Side-chain replacements in a minibinder against a DUF6932 family protein

The starting design was an 80-residue minibinder that sat with its second and third helices against a DUF6932 family protein from Rhodobacterales. All structures, and all verdicts on whether binding rose, fell or held steady, came from computation rather than measurement.

Target sequence, possibly one domain of the protein: MIRIKFDYAPILAPGRHNVSKSEFTRLFVTGRGPRRLELNFSLHKLMLELEALGILCEVWVNGSFACEKQSPSDVDVVVVVWHEVFVSLSNAAKDFLYTLQVPEEKYDGCIDAFLCVEYPKDHELYEYDNPEDWAQTFGSENSDEWLKGFAVLEIGTQS

Starting binder sequence: MKEKIREELIEILDKLNELFKKGMSKLDILKVLKDYLRDFYEKNKDDPDVPEIIHNFFTFVKMWLFKGVDFDPIKEKILQ

The two are predicted to dock like this:
Amino acid sequence: MIRIKFDYAPILAPGRHNVSKSEFTRLFVTGRGPRRLELNFSLHKLMLELEALGILCEVWVNGSFACEKQSPSDVDVVVVVWHEVFVSLSNAAKDFLYTLQVPEEKYDGCIDAFLCVEYPKDHELYEYDNPEDWAQTFGSENSDEWLKGFAVLEIGTQS
Amino acid sequence: MKEKIREELIEILDKLNELFKKGMSKLDILKVLKDYLRDFYEKNKDDPDVPEIIHNFFTFVKMWLFKGVDFDPIKEKILQ
């Protein structure tokens, strides 16, 4: 059953917003209630696992978590990985990314994640997957009345 | 790819097409796909190729939904 959801004002202006982990916490978590603390804990768990596996990537955060909703049910994320990084990953890291899109109990249902492998425009696989499709989908999700921004968290910033 | 796995994926794809025809949004269809693939994964996870099979299936579904590639050619690729 699909429930009608009320639209909430976005926290960020339309577009991509590269933020540090501390800026993310100040913007979306601090002073915004206990549910956001739970969700943020799960999000950090995901980020730590990506770091531990050596996965250089971006984590894009959207949905009601990026809006003024007090108690979101989950955090909508896309993990965006540059294609040369993806090909070089260990089998364990690739399997983690492959199964991230399958709902699992390890985040207590708090993380709704997808994988995007980013190819350059002149790459033969560019048409298969690219982050522009996700940016368009995220920018228009849940609001006919609002265009909204999303947060970008960089993982493994020493590249 | 095992014939049983192929049959299960085609069944999932056909269910997604029914939802698409009813007007469900692209993102909602992808979220429903995740629920179907949970059962698929649990049934088939002893096969080491299944994580990559899931990724490739998501990629084909995204080509259909995001790029507007026709449904029938996508279904044919999965049958191969």

From binder helix 2, L27 and L30 rested against target F114, K31 and K34 formed salt bridges with target aspartates, and R38 and Y41 lay along target T99, V102 and P103. Helix 3 ran from binder P51, beside target Y98, to binder F66 and K67, beside target D133. Each candidate was made from the best design so far, called the working design, and compared with it.

The replacement F58Y, in binder helix 3, left predicted affinity about the same. The phenylalanine had rested against target Q101 and F114. Tyrosine kept both and added a hydrogen bond to the Q101 backbone. Elsewhere, binder K67 gained packing against target D133, while binder L27 and K34 lost touch with target T137 and P103, respectively. The gains and losses may have cancelled, and F58 stayed.

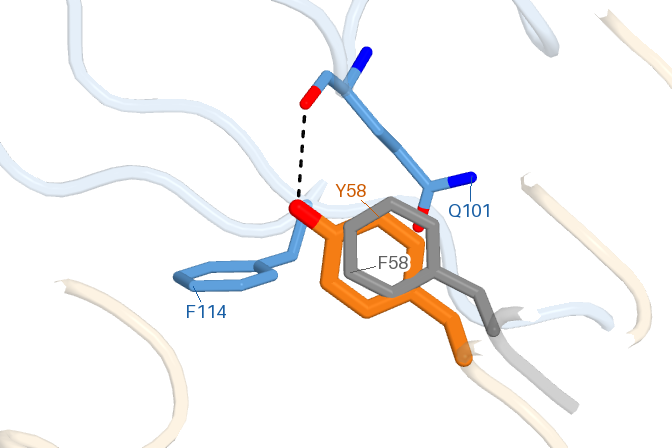
F58Y, with the old side chain in gray, the new one in orange, and target Q101 and F114 in blue. Here and below, any dashes link polar atoms that lie close in one sampled model; the text counts only contacts that most of the models share.

A candidate with L27F in helix 2 scored roughly level with the working design. Leucine had touched target F114 and T137, and the larger ring also reached D76, W134 and F138. Covering more of this largely aromatic patch brought no evident benefit, and the replacement was not kept.

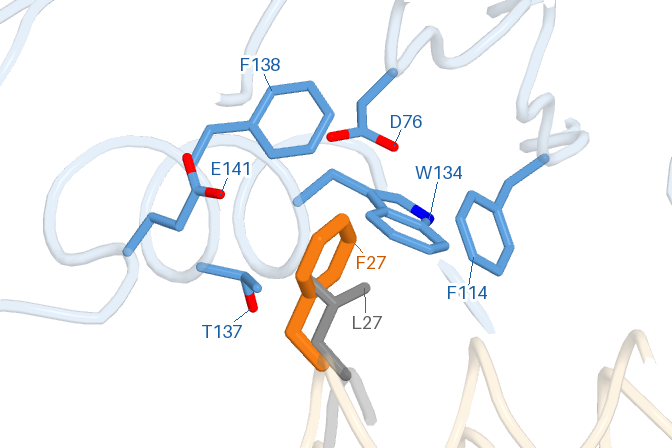
L27F among target D76, F114, W134, T137 and F138.

K67R, in helix 3, was computed to be neutral. Lysine had formed a salt bridge with target D133 and leaned against E127, whereas arginine formed salt bridges with both. Ion pairs at a protein surface compete with water, which may be why the added pairing counted for little. The binder retained K67.

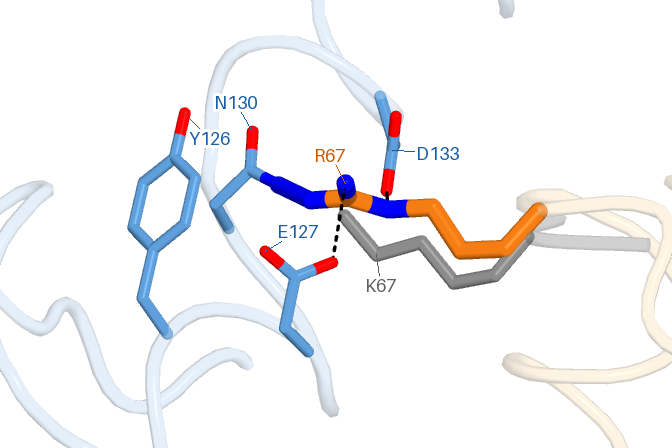
K67R with target Y126, E127, N130 and D133.

With H55W in helix 3, predicted affinity was essentially unchanged. Histidine had contacted target Y98, and the broader indole extended to Q101, L115 and V117 as well. There appeared to be room for a large ring but no reward for supplying one, so H55 remained.

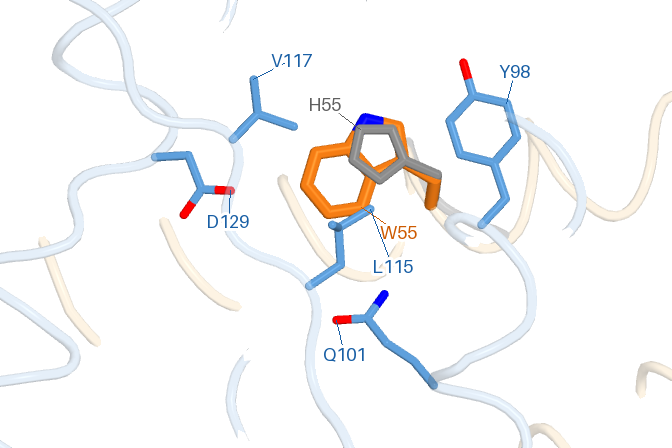
H55W beside target Y98, Q101, L115 and V117.

The helix 3 replacement I54L was predicted to bind about as tightly as the working design. Isoleucine had sat against target V102, while leucine, the same size but branched farther from the backbone, only grazed it. The exact fit here seemed to matter little, and the working design stood.

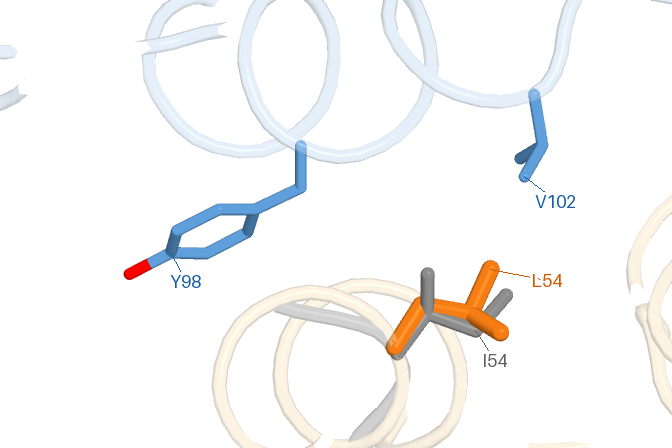
I54L near target Y98 and V102.

K34R, in helix 2, was computed to be favorable. Lysine had formed a salt bridge with target D112, donated a hydrogen bond to the A113 backbone, and lain against Q101, P103 and F114. Arginine preserved all of this, fitted against D112 and A113, and added hydrogen bonds to the backbones of target L100, Q101 and I111. Its flat guanidinium group spreads hydrogen-bond donors over a wider span than lysine's amine, which probably suited this cluster of backbone carbonyls. The candidate became the working design.

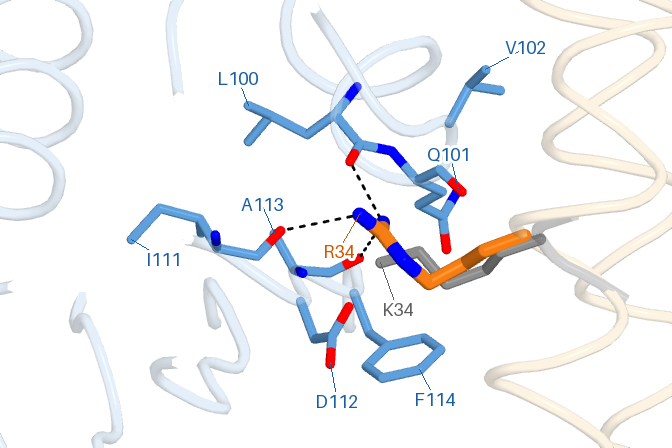
K34R with target L100, Q101, I111, D112, A113 and F114.

Predicted affinity was lower with H55R in helix 3. In the working design that now carried R34, binder H55 touched target Y98 and L115 and hydrogen-bonded to Q101. Arginine kept Y98 but exchanged the others for a hydrogen bond to target Y119, while binder K31 gained packing against target D112. Since tryptophan had been tolerated earlier, bulk alone was an unlikely cause, and the site may prefer a neutral ring to a flexible, charged chain. The replacement was dropped.

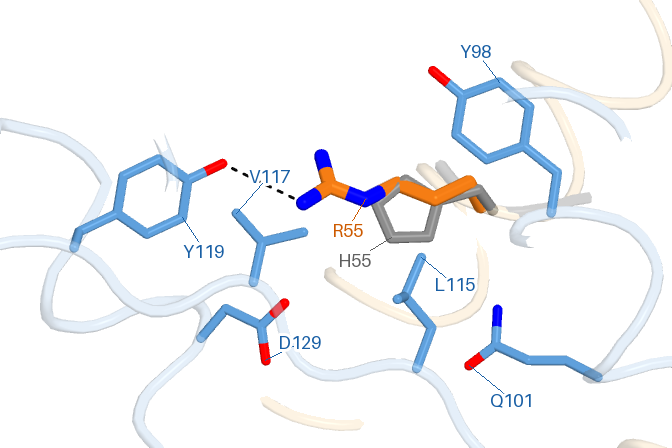
H55R among target Y98, Q101, L115 and Y119.

F66M, in helix 3, made no appreciable difference to predicted binding. Phenylalanine had lain against target D133 and W134, and methionine held both while also reaching T137. A flexible nonpolar chain could apparently stand in for the ring, but F66 was retained.

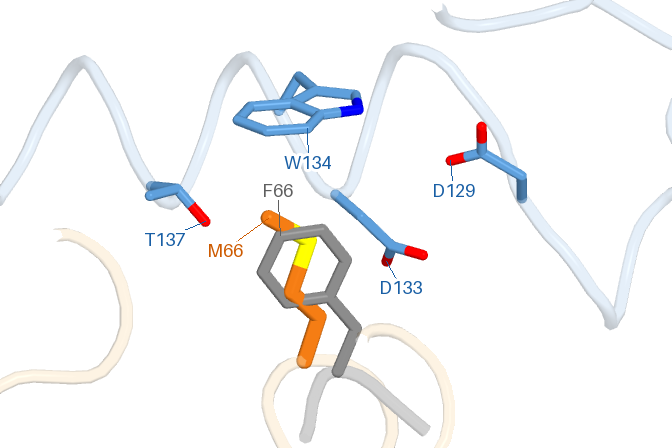
F66M beside target D129, D133, W134 and T137.

The candidate carrying T59L in helix 3 was predicted to bind more tightly. Threonine and leucine both rested on target Y128, so no new partner explained the gain. Plausibly, leucine offered the tyrosine ring a larger nonpolar surface, and it also generally suits a helix better than the beta-branched threonine. L59 joined R34 in the working design.

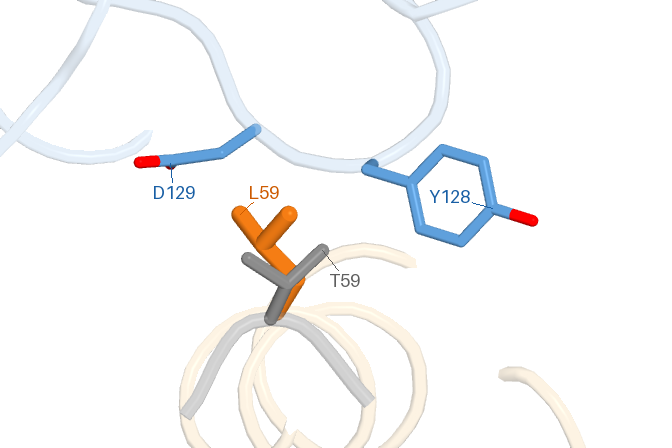
T59L next to target Y128 and D129.

R38K, in helix 2, scored on a par with the working design. Both side chains lay against target P103. That contact probably needed only the hydrocarbon stretch that arginine and lysine have in common, whichever charged group capped it. R38 stayed in place.

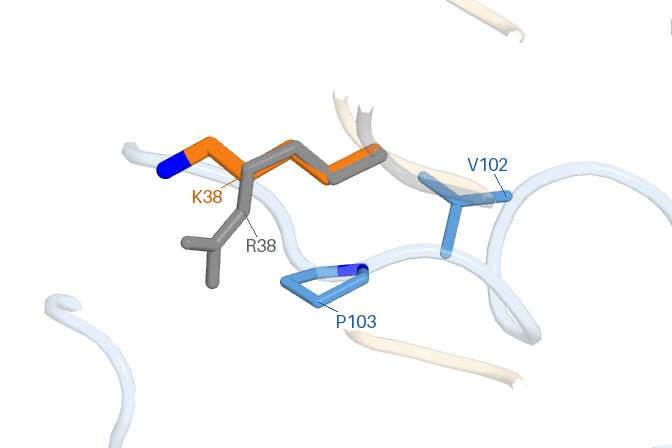
R38K with target V102 and P103.

The replacement P51V, in helix 3, was computed to be strongly unfavorable. Proline had fitted against target D95, Y98 and T99, and valine lost D95. The effects spread to helix 2, where binder R34 lost its hydrogen bond to the target I111 backbone and its packing against A113, and binder Y41 parted from target T99. Proline's ring restricts the backbone, and it may have helped set how both helices met the target. The candidate was discarded.

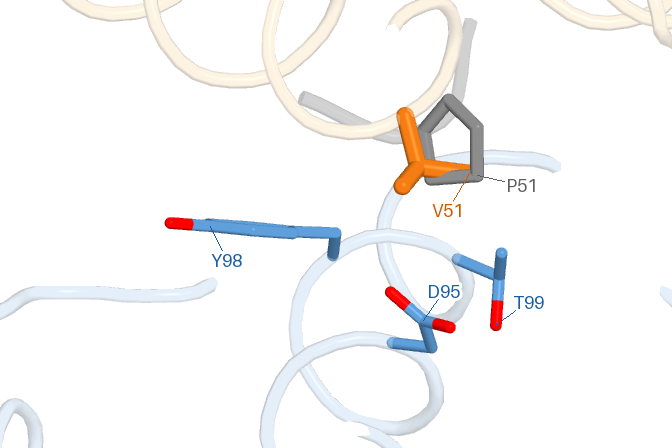
P51V beside target D95, Y98 and T99.

Predicted affinity held steady with L27M in helix 2. In the current working design the leucine touched only target F114, and methionine added W134, T137 and F138. As with phenylalanine at this position, a longer reach over the aromatic patch gave no computed advantage, and leucine was kept.

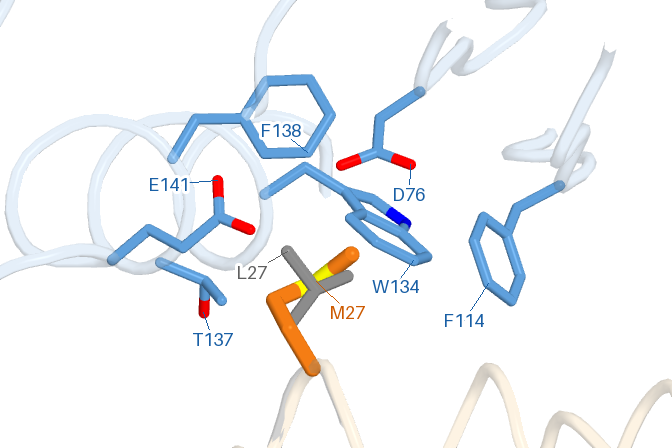
L27M among target F114, W134, T137 and F138.

D35K, a charge reversal in helix 2, was computed to be about neutral. Aspartate and lysine each merely brushed target P103, suggesting that the position lay too far toward the rim for its charge to matter. The replacement was not carried forward.

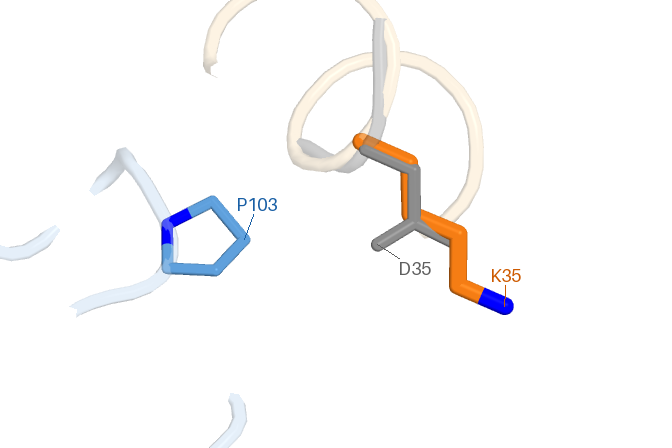
D35K near target P103.

With E52Q in helix 3, the binder was predicted to bind much as before. Glutamate had rested against target Y98, and the similarly shaped glutamine did the same. The negative charge seemed unnecessary for that contact, and the working design was left alone.

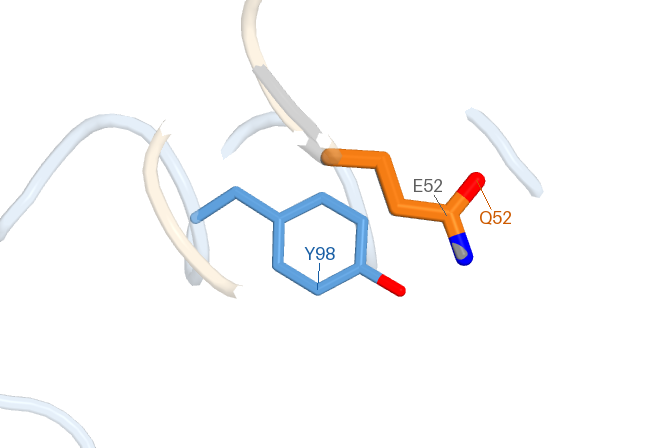
E52Q next to target Y98.

L37A, in helix 2, scored below the working design. Both leucine and alanine made only glancing contact with target V102, so the interface contacts did not explain the drop. Leucine may have supported the binder's own packing behind the binding surface, where alanine would leave a gap. L37 was retained.

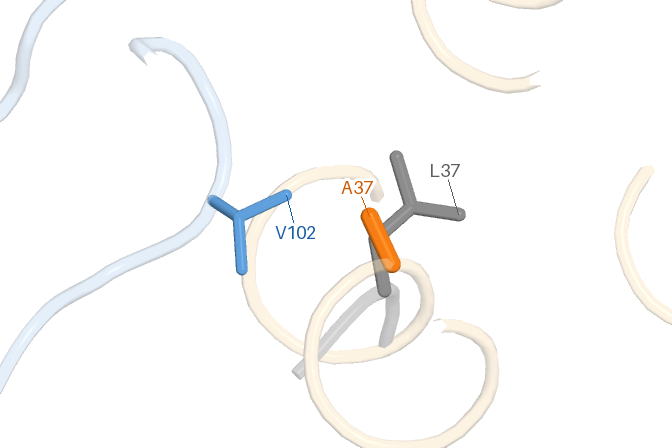
L37A near target V102.

The candidate with Y41Q in helix 2 was predicted to bind far more weakly. Tyrosine had covered target T99 and V102, which glutamine scarcely reached. Binder R38 picked up a contact with target V102, and binder H55 lost its contact with target L115. A smaller polar amide was probably a poor substitute for a broad ring over the methyl groups of threonine and valine, and the tyrosine stayed.

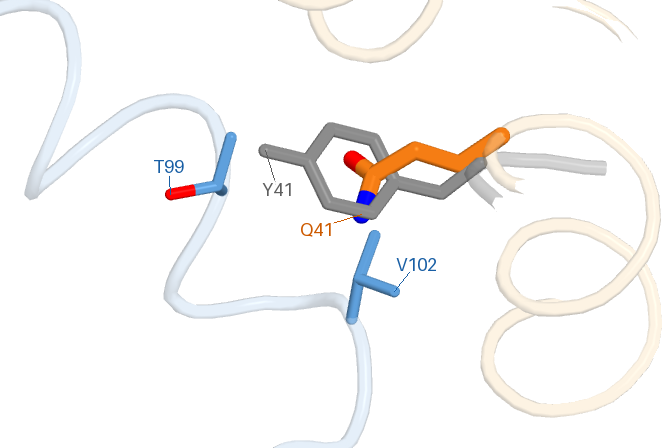
Y41Q with target T99 and V102.

R34K, which restored the original lysine in helix 2 while keeping L59, gave a much lower predicted affinity. Lysine retained the salt bridge with target D112 and the backbone hydrogen bonds to Q101 and A113, but lost those to L100 and I111, along with the packing against A113. Binder H55 also lost touch with target L115. This agreed with the earlier exchange in the opposite direction, and suggested that arginine contributed through its shape and hydrogen bonding, beyond its charge. R34 was kept.

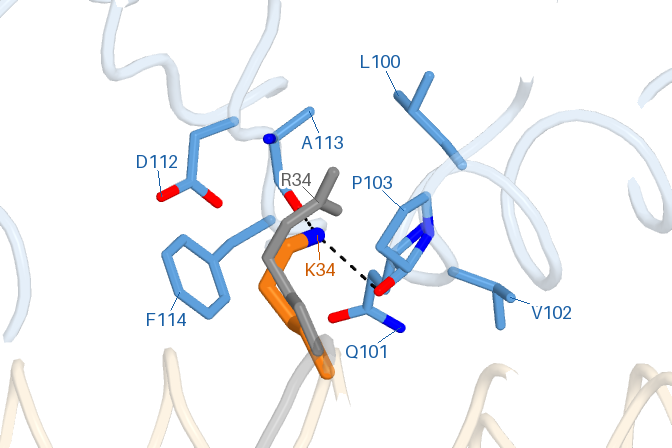
R34K among target L100, Q101, P103, D112, A113 and F114.

The best design overall carried K34R and T59L. It scored far above the starting design, and its interface was predicted with confidence.

Final binder sequence: MKEKIREELIEILDKLNELFKKGMSKLDILKVLRDYLRDFYEKNKDDPDVPEIIHNFFLFVKMWLFKGVDFDPIKEKILQ

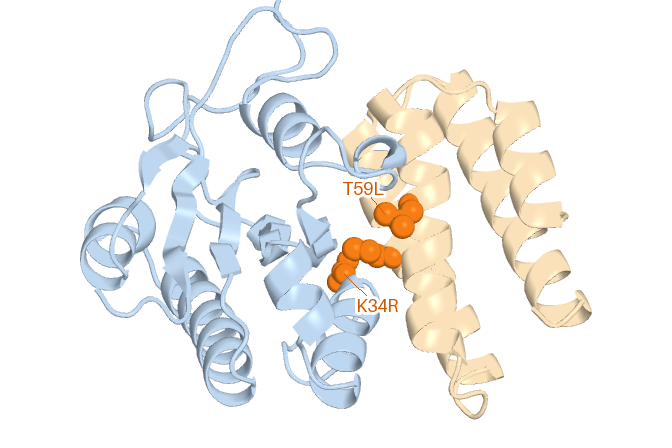
The whole final complex, with the target in pale blue, the binder in pale orange, and the side chains changed by K34R and T59L as orange spheres.

Against this target, the predictions favored arginine at binder position 34, where it could pair with target D112 and donate hydrogen bonds to the backbones of L100, Q101, I111 and A113. They favored leucine over threonine at binder position 59, facing target Y128. They also favored keeping the ring of binder Y41 over target T99 and V102, binder P51 against target D95, Y98 and T99, and the bulk of binder L37 despite its slight contact. At binder position 55, beside target Y98, histidine or tryptophan was acceptable.

Other binder positions were more permissive in the predictions. Nonpolar alternatives were tolerated at 27, 54 and 66, tyrosine at 58, either basic residue at 38 and 67, and altered charge at 35 and 52. Binder L30, K31, K62 and M63 also contacted the target but were never varied, so their importance remained untested.

The changes to avoid, as computed, were lysine at binder position 34, glutamine at 41 and valine at 51, and less severely alanine at 37 and arginine at 55. Simply touching more of the target was not enough. The predictions favored a binder that matched the target's available backbone groups with arginine and flanked that site with well-seated rings and nonpolar side chains.